The target was a DUF4440 domain-containing protein from Valvatida.

Target sequence: MEGAKAAIEAKKAEWKRHFEENNLKAIGEIYAVDCKLLPHGKPTVHGRHDIPDGLKELRMKGTTSLSWETDELGPMTGNGDVIFELGNYKFLKSDGSSVTEGKHVVIWKKASNGYEMYIDIFNENK

Starting minibinder sequence: MSAEEAFERIFAHLDSSPDGKEDKQRLAMLFKDLFGVDDISDEEIKKLSDDELKDIIKKLAKAIE

The two are predicted to dock like this:
Amino acid sequence: MEGAKAAIEAKKAEWKRHFEENNLKAIGEIYAVDCKLLPHGKPTVHGRHDIPDGLKELRMKGTTSLSWETDELGPMTGNGDVIFELGNYKFLKSDGSSVTEGKHVVIWKKASNGYEMYIDIFNENK
Amino acid sequence: MSAEEAFERIFAHLDSSPDGKEDKQRLAMLFKDLFGVDDISDEEIKKLSDDELKDIIKKLAKAIE
């Protein structure tokens, strides 16, 4: 778990950096090819190629940054191929006010270059 | 931690959300595909109560243990 945790936290830092740079295409590369994104109150987004479009509504609402807290990371499989992440998120405007915030669940799959996001759920509190 | 405990923690994390039941149902459908469970359909999962989804957790955990 220690090495997997470091790899996952590095991917989350990349996600945040790419989002803040408005590089949604680069965010897609963090996801598995056959990923599923479940945005709050929206249809499931299927596949890495569609991740940029699935996230663009957050940008259109004025979101420029985000804040994450990881509550738990743990293995789902004995070999560490699948890891769950439980946490909380805030998507923020430039003035620091919240566009949306809630709980997230991420299911990470082991890949040749570390871990990739396979399932990503935003579950809005409001 | 067992696979069953992992699923239970995931589903409990979603319970505080207004969409929590729907998200748990969608997640169960995705987990059955991920872990190769083919004896329950998406349509069947959509009909389950929260209590019945707990039974699906046991089926999923068995598939990966």
């Amino acid at each position: 778990m220690e090495g997997a945790k470091a790899a996952i936290e590095a991917k989350k830092a990349e996600w945040k950096r790419h989002f803040e740079e408005n590089n949604l295409k680069a965010i897609g590369e963090i996801y598995a090819v056959d990923c599923k994104l479940l945005p709050h109150g929206k249809p499931t987004v299927h596949g890495r190629h569609d991740i940029p479009d699935g996230l663009k509504e957050l940008r259109m609402k004025g979101t420029t940054s985000l804040s994450w807290e990881t509550d738990e990371l743990g293995p789902m499989t004995g070999n560490g191929d699948v890891i769950f992440e439980l946490g909380n998120y805030k998507f923020l405007k430039s003035d620091g006010s919240s566009v949306t915030e809630g709980k997230h669940v991420v299911i990470w799959k082991k890949a040749s270059n570390g871990y990739e996001m396979y399932i990503d759920i935003f579950n809005e509190n409001k | 931690m067992s696979a069953e405990e992992a699923f239970e923690r995931i589903f409990a994390h979603l319970d505080s959300s207004p969409d929590g039941k729907e998200d748990k149902q969608r997640l169960a459908m995705l987990f059955k595909d991920l872990f190769g469970v083919d004896d329950i359909s998406d349509e069947e999962i959509k009909k389950l109560s929260d209590d019945e989804l707990k039974d699906i957790i046991k089926k999923l955990a068995k598939a990966i243990e």

All structures and binding outcomes described here were predicted computationally, and none was measured.

Trial 1 made R26Y and F31Y in the binder's second helix. Arg26 had touched target Leu38 and hydrogen-bonded to Thr44 and the Lys42 backbone, while Phe31 had rested on target Met76, Ile107 and Ile119. Introduced into this binder, the pair was a predicted setback for binding, so the starting design remained the incumbent, the best so far. Tyr26 touched target Leu38 and Thr44 without hydrogen bonding, and Tyr31 kept only Met76. Either loss could have been responsible.

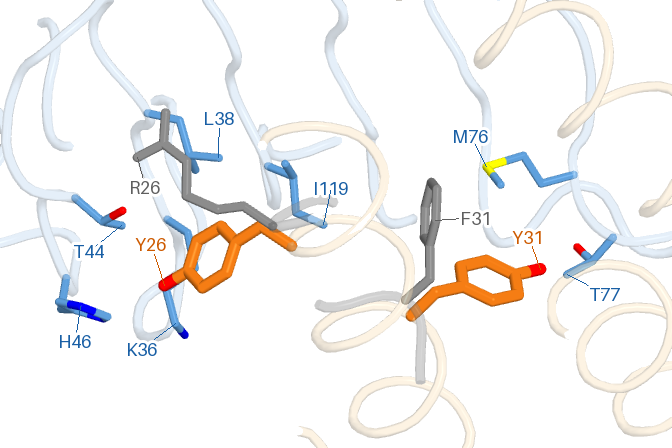
R26Y and F31Y near target Leu38, Thr44, Met76 and Ile119, with old side chains gray, new ones orange and target residues blue. These views use one predicted model apiece and draw its polar contacts as dashes; a bond that most other predictions lack is treated as absent in the text.

Trial 2 made D19E in the binder's loop, where Asp19 had touched and hydrogen-bonded to target His40. The change did not appreciably alter predicted affinity and was not kept. Glu19 still touched His40 but lost the hydrogen bond, which suggested that this bond mattered little.

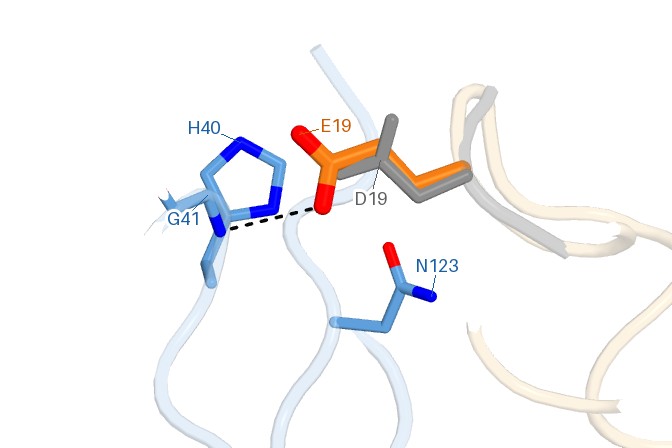
D19E beside target His40, Gly41 and Asn123.

Trial 3 combined H13L, L14Y and F31Y. Binder His13 had lain against target Leu86, Gly87 and Lys103, hydrogen-bonding to the Gly87 and His104 backbones. Leu14 had touched target Val105, and Phe31 the hydrophobic patch around target Met76. Binding-wise, the variant was predicted to be severely impaired, and it was dropped. It could not be placed reliably on the target. Leucine cannot form histidine's side-chain hydrogen bonds, but no contacts were available to assign blame.

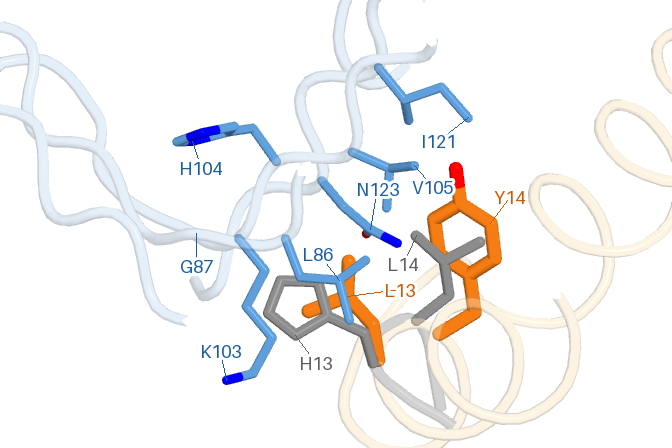
H13L and L14Y laid onto the earlier design's pose, near target Gly87, His104 and Val105.

Trial 4 made S17T, P18E and I64V. Binder Ser17 had hydrogen-bonded to target Asn123, Pro18 had grazed target Glu124 and Asn125, and Ile64 had touched target Met76. Relative to the incumbent, these substitutions made the modelled interaction stronger, and all were carried forward. Thr17 kept its hydrogen bond and added target Lys103 and Glu124. Glu18 lay against target His40, Glu124 and Lys126, pairing backbone to backbone with Glu124, and Val64 shifted to target Thr77. Removing proline frees a backbone amide, which may have helped the loop pair with the target, although no substitution was tested alone.

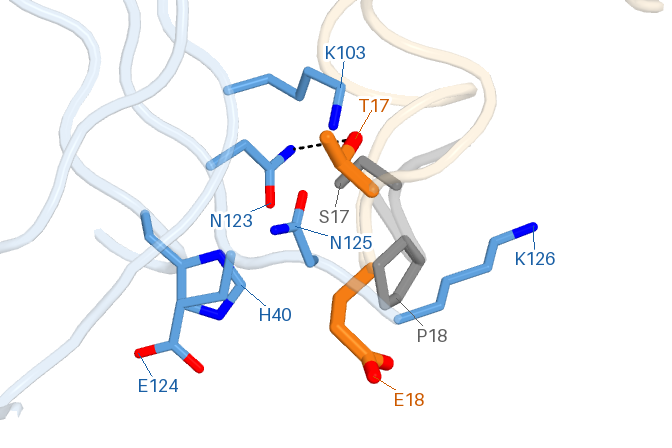
S17T and P18E near target His40, Asn123, Glu124 and Lys126.

Trial 5 made L14Y alone, in the binder's first helix, where Leu14 had touched target Val105. The substitution was a large setback for predicted binding and was discarded. Tyr14 reached target Lys103 as well and hydrogen-bonded to Asn123, but binder Thr17 lost its own bond to Asn123, and Ser16 its backbone bond to target Lys126. The larger ring probably disturbed the neighboring loop.

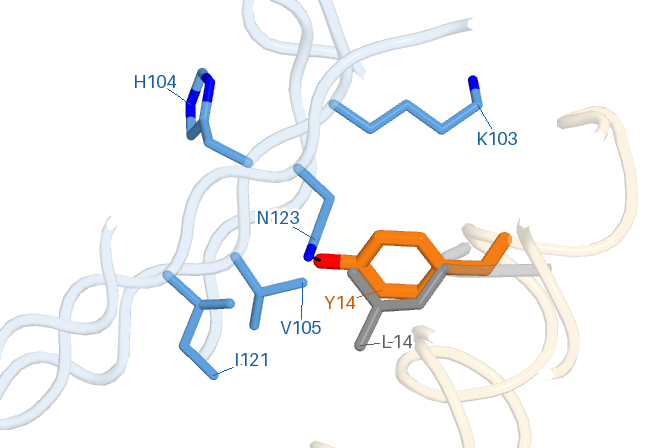
L14Y beside target Lys103, Val105 and Asn123.

Trial 6 paired F31M with L34Q. Binder Phe31 had contacted target Met76 and Ile107, and Leu34 had contacted target Lys109 and Tyr118. Within the binder, these changes decreased its computed affinity, and the incumbent stood. Met31 touched only target Ile119, Gln34 hydrogen-bonded to Tyr118 but left Lys109, and binder Phe35 came away from target Met76 and Val82. The new bond apparently did not repay the lost hydrophobic packing.

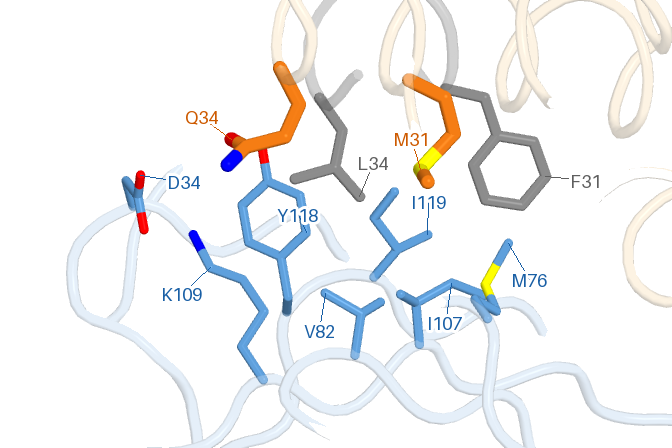
F31M and L34Q near target Met76, Ile107, Tyr118 and Ile119.

Trial 7 made A6K and D23N. Binder Ala6 had touched target Phe84, while Asp23 had touched target Ile121 and hydrogen-bonded to Asn123. In predicted binding, the variant was improved, and it became the incumbent. Lys6 retained Phe84 and added a hydrogen bond to the backbone of target Pro75. Asn23 kept the aspartate's contacts and also packed against Asn123. The gain may have come from lysine's reach, from removing a charge beside Ile121, or both.

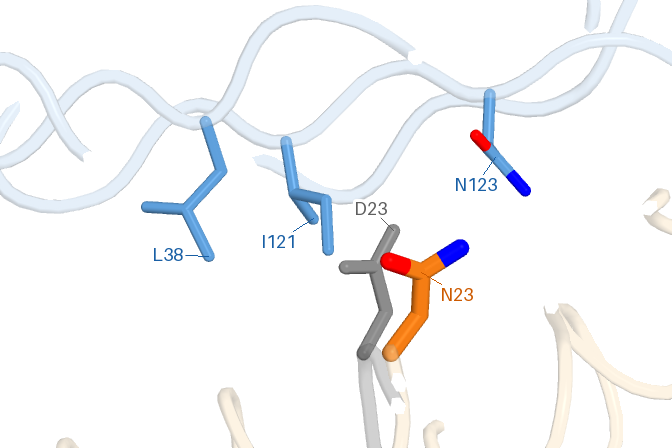
D23N beside target Leu38, Ile121 and Asn123.

Trial 8 combined S16P and R26V. Binder Ser16 had shared a backbone hydrogen bond with target Lys126, and Arg26 had engaged target Leu38, Lys42 and Thr44. Compared with the incumbent, the pair made the predicted interaction weaker and was set aside. Pro16 had no lasting contact, and Val26 kept only Leu38. Proline restricts the backbone and valine has no polar tip, so the lost hydrogen bonds were a plausible cause.

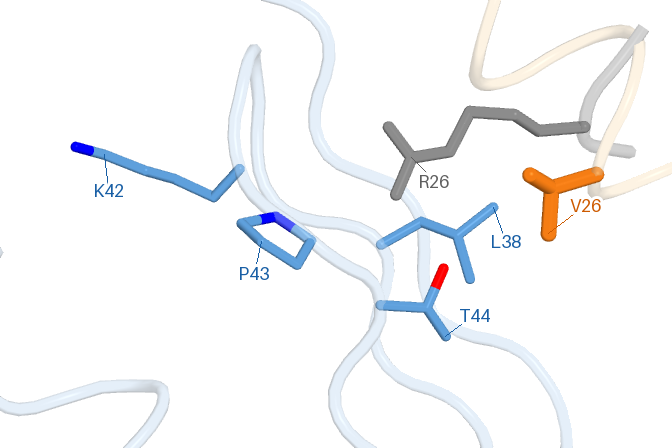
R26V near target Leu38, Lys42 and Thr44.

Trial 9 made R9H and F35W. Binder Arg9 had formed a salt bridge with target Glu72, and Phe35 had rested on target Met76 and Val82. Introduced together, they were a neutral change for modelled binding and were not adopted. His9 hydrogen-bonded to Glu72 and Trp35 kept the same partners, so each seemed an adequate stand-in.

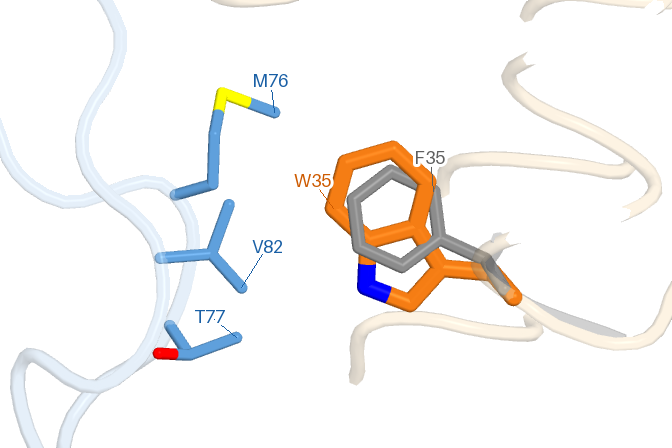
F35W beside target Met76, Thr77 and Val82.

Trial 10 combined K6R, D15I and E18K. Binder Lys6 had engaged target Pro75 and Phe84, Asp15 had made a backbone hydrogen bond with target Lys126, and Glu18 had touched target His40, Glu124 and Lys126. The changes sharply decreased the binder's predicted affinity and were dropped. Arg6 preserved the lysine's contacts, Ile15 only brushed Lys126, and Lys18 gained a salt bridge to Glu124. The contacts hardly explained so large a fall, though losing negative charge near Lys126 may have contributed.

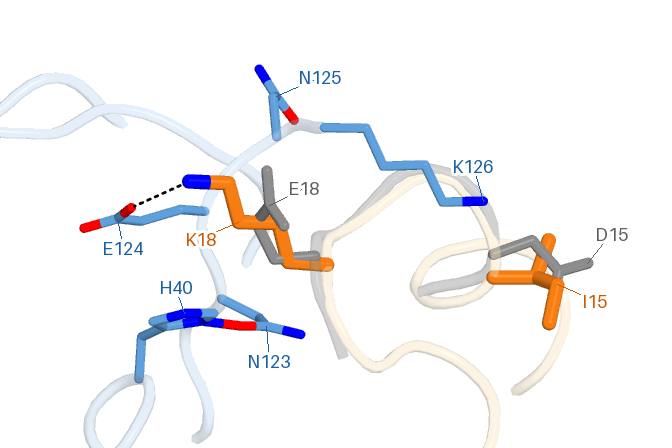
E18K and D15I near target His40, Glu124 and Lys126.

Trial 11 made I10S, S16L and T17W. Binder Ile10 had sat against target Met76, Phe84 and Leu86, while Ser16 and Thr17 had hydrogen-bonded to target Lys126 and Asn123, respectively. Binding-wise, the variant was computed to be greatly impaired, leaving the incumbent in place. No dependable bound arrangement emerged. Serine on a hydrophobic surface or extra bulk in the loop could each have been to blame.

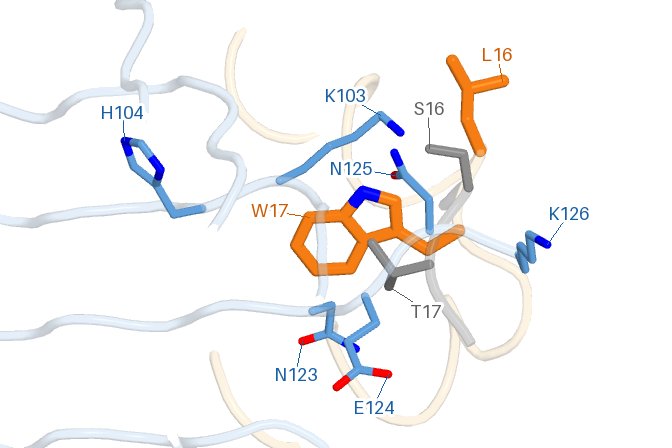
T17W and S16L with target Lys103, Asn123 and Lys126.

Trial 12 placed R26L, L27E and L30V in the binder's second helix. Arg26 had bonded to target Lys42 and Thr44, Leu27 had touched target Ile119, and Leu30 had spanned target Lys36, Leu38 and Ile119. Relative to the incumbent, the set made the expected interaction far weaker and was rejected. Leu26 touched target Leu38 and Ile121 without hydrogen bonds, Glu27 made no consistent contact, and Val30 kept only Ile119. Binder Asp33 gained a salt bridge to Lys36, but this largely nonpolar face probably suited a carboxylate and shorter side chains poorly.

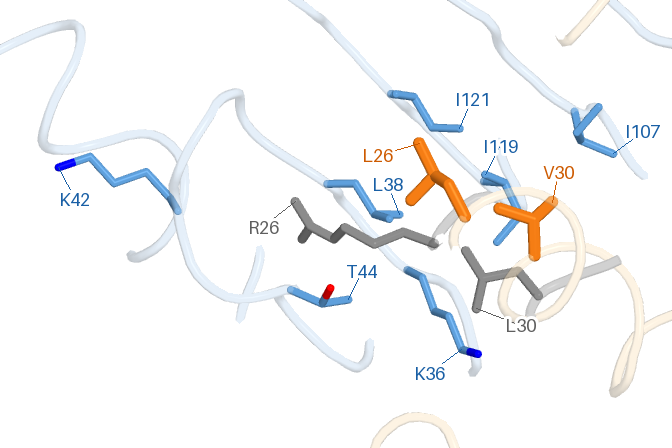
L30V and R26L near target Lys36, Leu38, Thr44 and Ile119.

Trial 13 made E18Y, D19F and F35Y. Binder Glu18 had touched target His40, Glu124 and Lys126, Asp19 had scarcely reached target Asn123, and Phe35 had covered target Met76 and Val82. In this binder, the trio was a predicted setback for binding and was not kept. Tyr18 added target Asn125, and Phe19 met target His40 and Gly41. However, Tyr35 nearly left its partners, and binder Phe31 lost target Ile119. A hydroxyl may have fitted that hydrophobic patch badly, though the loop also lost negative charge.

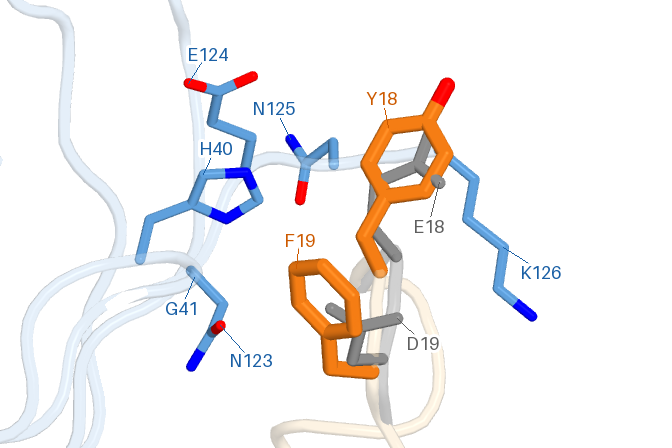
E18Y and D19F near target His40, Gly41, Glu124 and Lys126.

Trial 14 made N23Y, where binder Asn23 had touched target Ile121 and Asn123 and hydrogen-bonded to the latter. Within the binder, the change increased its predicted affinity, and this variant became the incumbent. Tyr23 gave up that hydrogen bond but kept the packing, added target Leu38, and bonded to the backbones of target Pro39 and Gly41. Tyrosine likely suited the site because its ring covered nonpolar surface while its hydroxyl reached the backbone beyond.

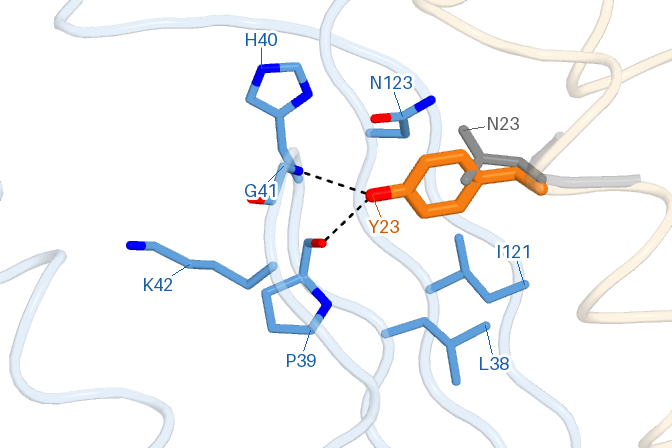
N23Y among target Leu38, Pro39, Gly41, Ile121 and Asn123.

Trial 15 paired L14W with R26Q. Binder Leu14 had touched target Val105 and Ile121, and Arg26 had engaged target Leu38, Lys42 and Thr44. The variant's modelled binding was heavily impaired, and it was discarded. Trp14 added target Lys103, His104 and Asn123, while Gln26 kept only Leu38. Binder Tyr23 lost Leu38, and binder Leu27 and Phe31 both left target Ile119. The bulky indole may have pushed the second helix away, compounding the loss of arginine's hydrogen bonds.

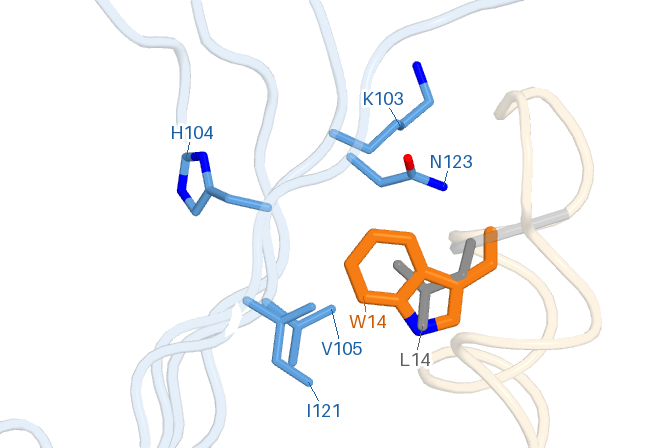
L14W beside target Lys103, Val105, Ile121 and Asn123.

Trial 16 combined R26L, L27F and F31K. Binder Arg26 had bonded to target Lys42 and Thr44, Leu27 had touched target Ile119 and Ile121, and Phe31 had covered target Met76, Ile107 and Ile119. Against the incumbent, the set made the computed interaction much weaker and was dropped. Leu26 touched target Leu38 and Ile119, Phe27 moved to Ile107, and Lys31 found no stable partner. Binder Tyr23 also lost its bonds to the target backbone. Charge on the hydrophobic patch and missing hydrogen bonds were both likely costs.

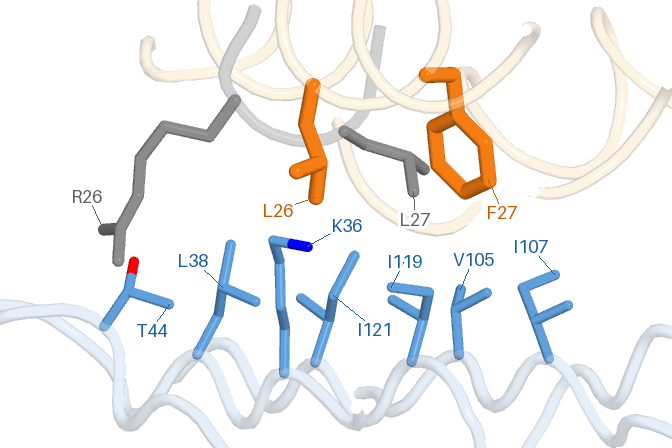
R26L and L27F near target Leu38, Thr44, Ile107 and Ile119.

Trial 17 made R9M and L27F. Binder Arg9 had formed the salt bridge with target Glu72, and Leu27 had lain on target Ile119 and Ile121. Introduced into this binder, the pair was a major predicted setback for binding, and the incumbent stayed. Met9 touched target Glu72 and Leu86 but could not pair charges. Phe27 kept Ile121 and exchanged Ile119 for target Val105 and Ile107. Either the lost polar partner for Glu72 or the shifted packing could have accounted for this.

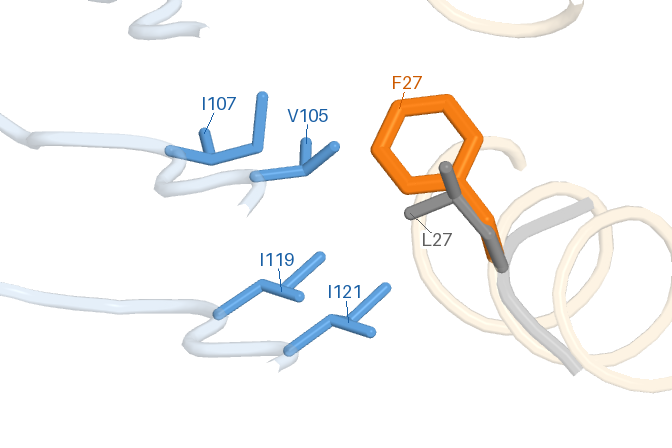
L27F among target Val105, Ile107, Ile119 and Ile121.

Trial 18 made S16Q and L30W. Binder Ser16 had paired with the backbone of target Lys126, and Leu30 had touched target Lys36, Leu38 and Ile119. The changes left predicted affinity essentially unaltered and were not retained. Gln16 kept the backbone bond and touched target Lys103, while Trp30 added target Thr44 and Ile121. Losses elsewhere, including the bond from binder Tyr23 to target Pro39, may have offset these additions.

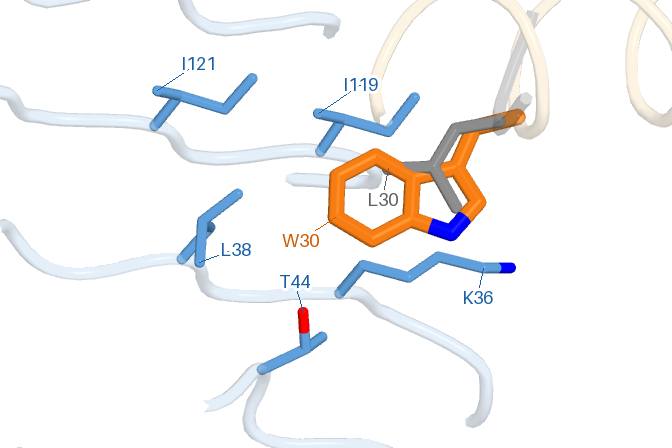
L30W near target Lys36, Leu38, Thr44, Ile119 and Ile121.

Trial 19 made F7S in the binder's first helix, where Phe7 had rested on target Met76. Binding-wise, the variant was predicted to be severely impaired, and it was rejected. Ser7 held no persistent contact, binder Ile10 also lost Met76, and binder Leu14 lost target Ile121. The ring probably both covered the methionine and helped seat the helix.

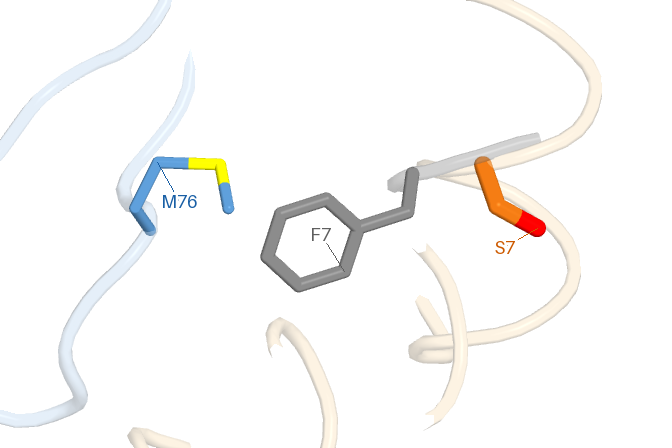
F7S beside target Met76.

The best design overall came from trial 14. It carried A6K, S17T, P18E, D23Y (by way of asparagine) and I64V, and was predicted to bind far better than the starting design, with a confidently modelled interface.

Final sequence: MSAEEKFERIFAHLDSTEDGKEYKQRLAMLFKDLFGVDDISDEEIKKLSDDELKDIIKKLAKAVE

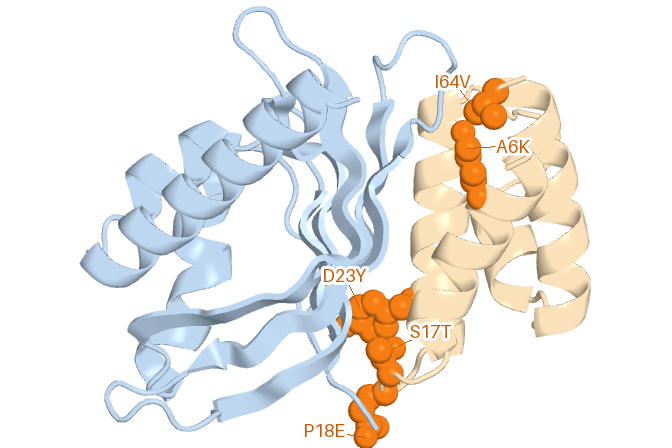
The final complex, with the target pale blue, the binder pale orange and side chains that differ from the start as orange spheres.

Taken together, the predictions favored a binder that laid two helices across the target's hydrophobic strands and neighboring Met76. Binder Phe7, Ile10 and Leu14 supplied the packing from the first helix, and Leu27, Leu30, Phe31, Leu34 and Phe35 from the second. Single substitutions gave the clearest preferences: phenylalanine over serine at position 7, leucine over tyrosine at 14, and tyrosine over asparagine at 23, where it combined packing with hydrogen bonds to the target backbone.

Around that core, the favored designs had polar groups with specific partners, although this evidence came from combined substitutions. Binder Lys6 and His13 bonded to the target backbone, Arg9 or a histidine met target Glu72, and Arg26 reached target Lys42 and Thr44. A binder loop carrying Thr17 and Glu18 ran along the target's C-terminal residues.

The predictions disfavored large aromatics at binder position 14, and every combination that replaced Arg26, Leu27 or Phe31 or removed acidic residues in and beside the loop. Variants with tryptophan at 30 or 35 were tolerated without gain. Added contacts were a poor guide when they came at the expense of existing hydrogen bonds or hydrophobic packing.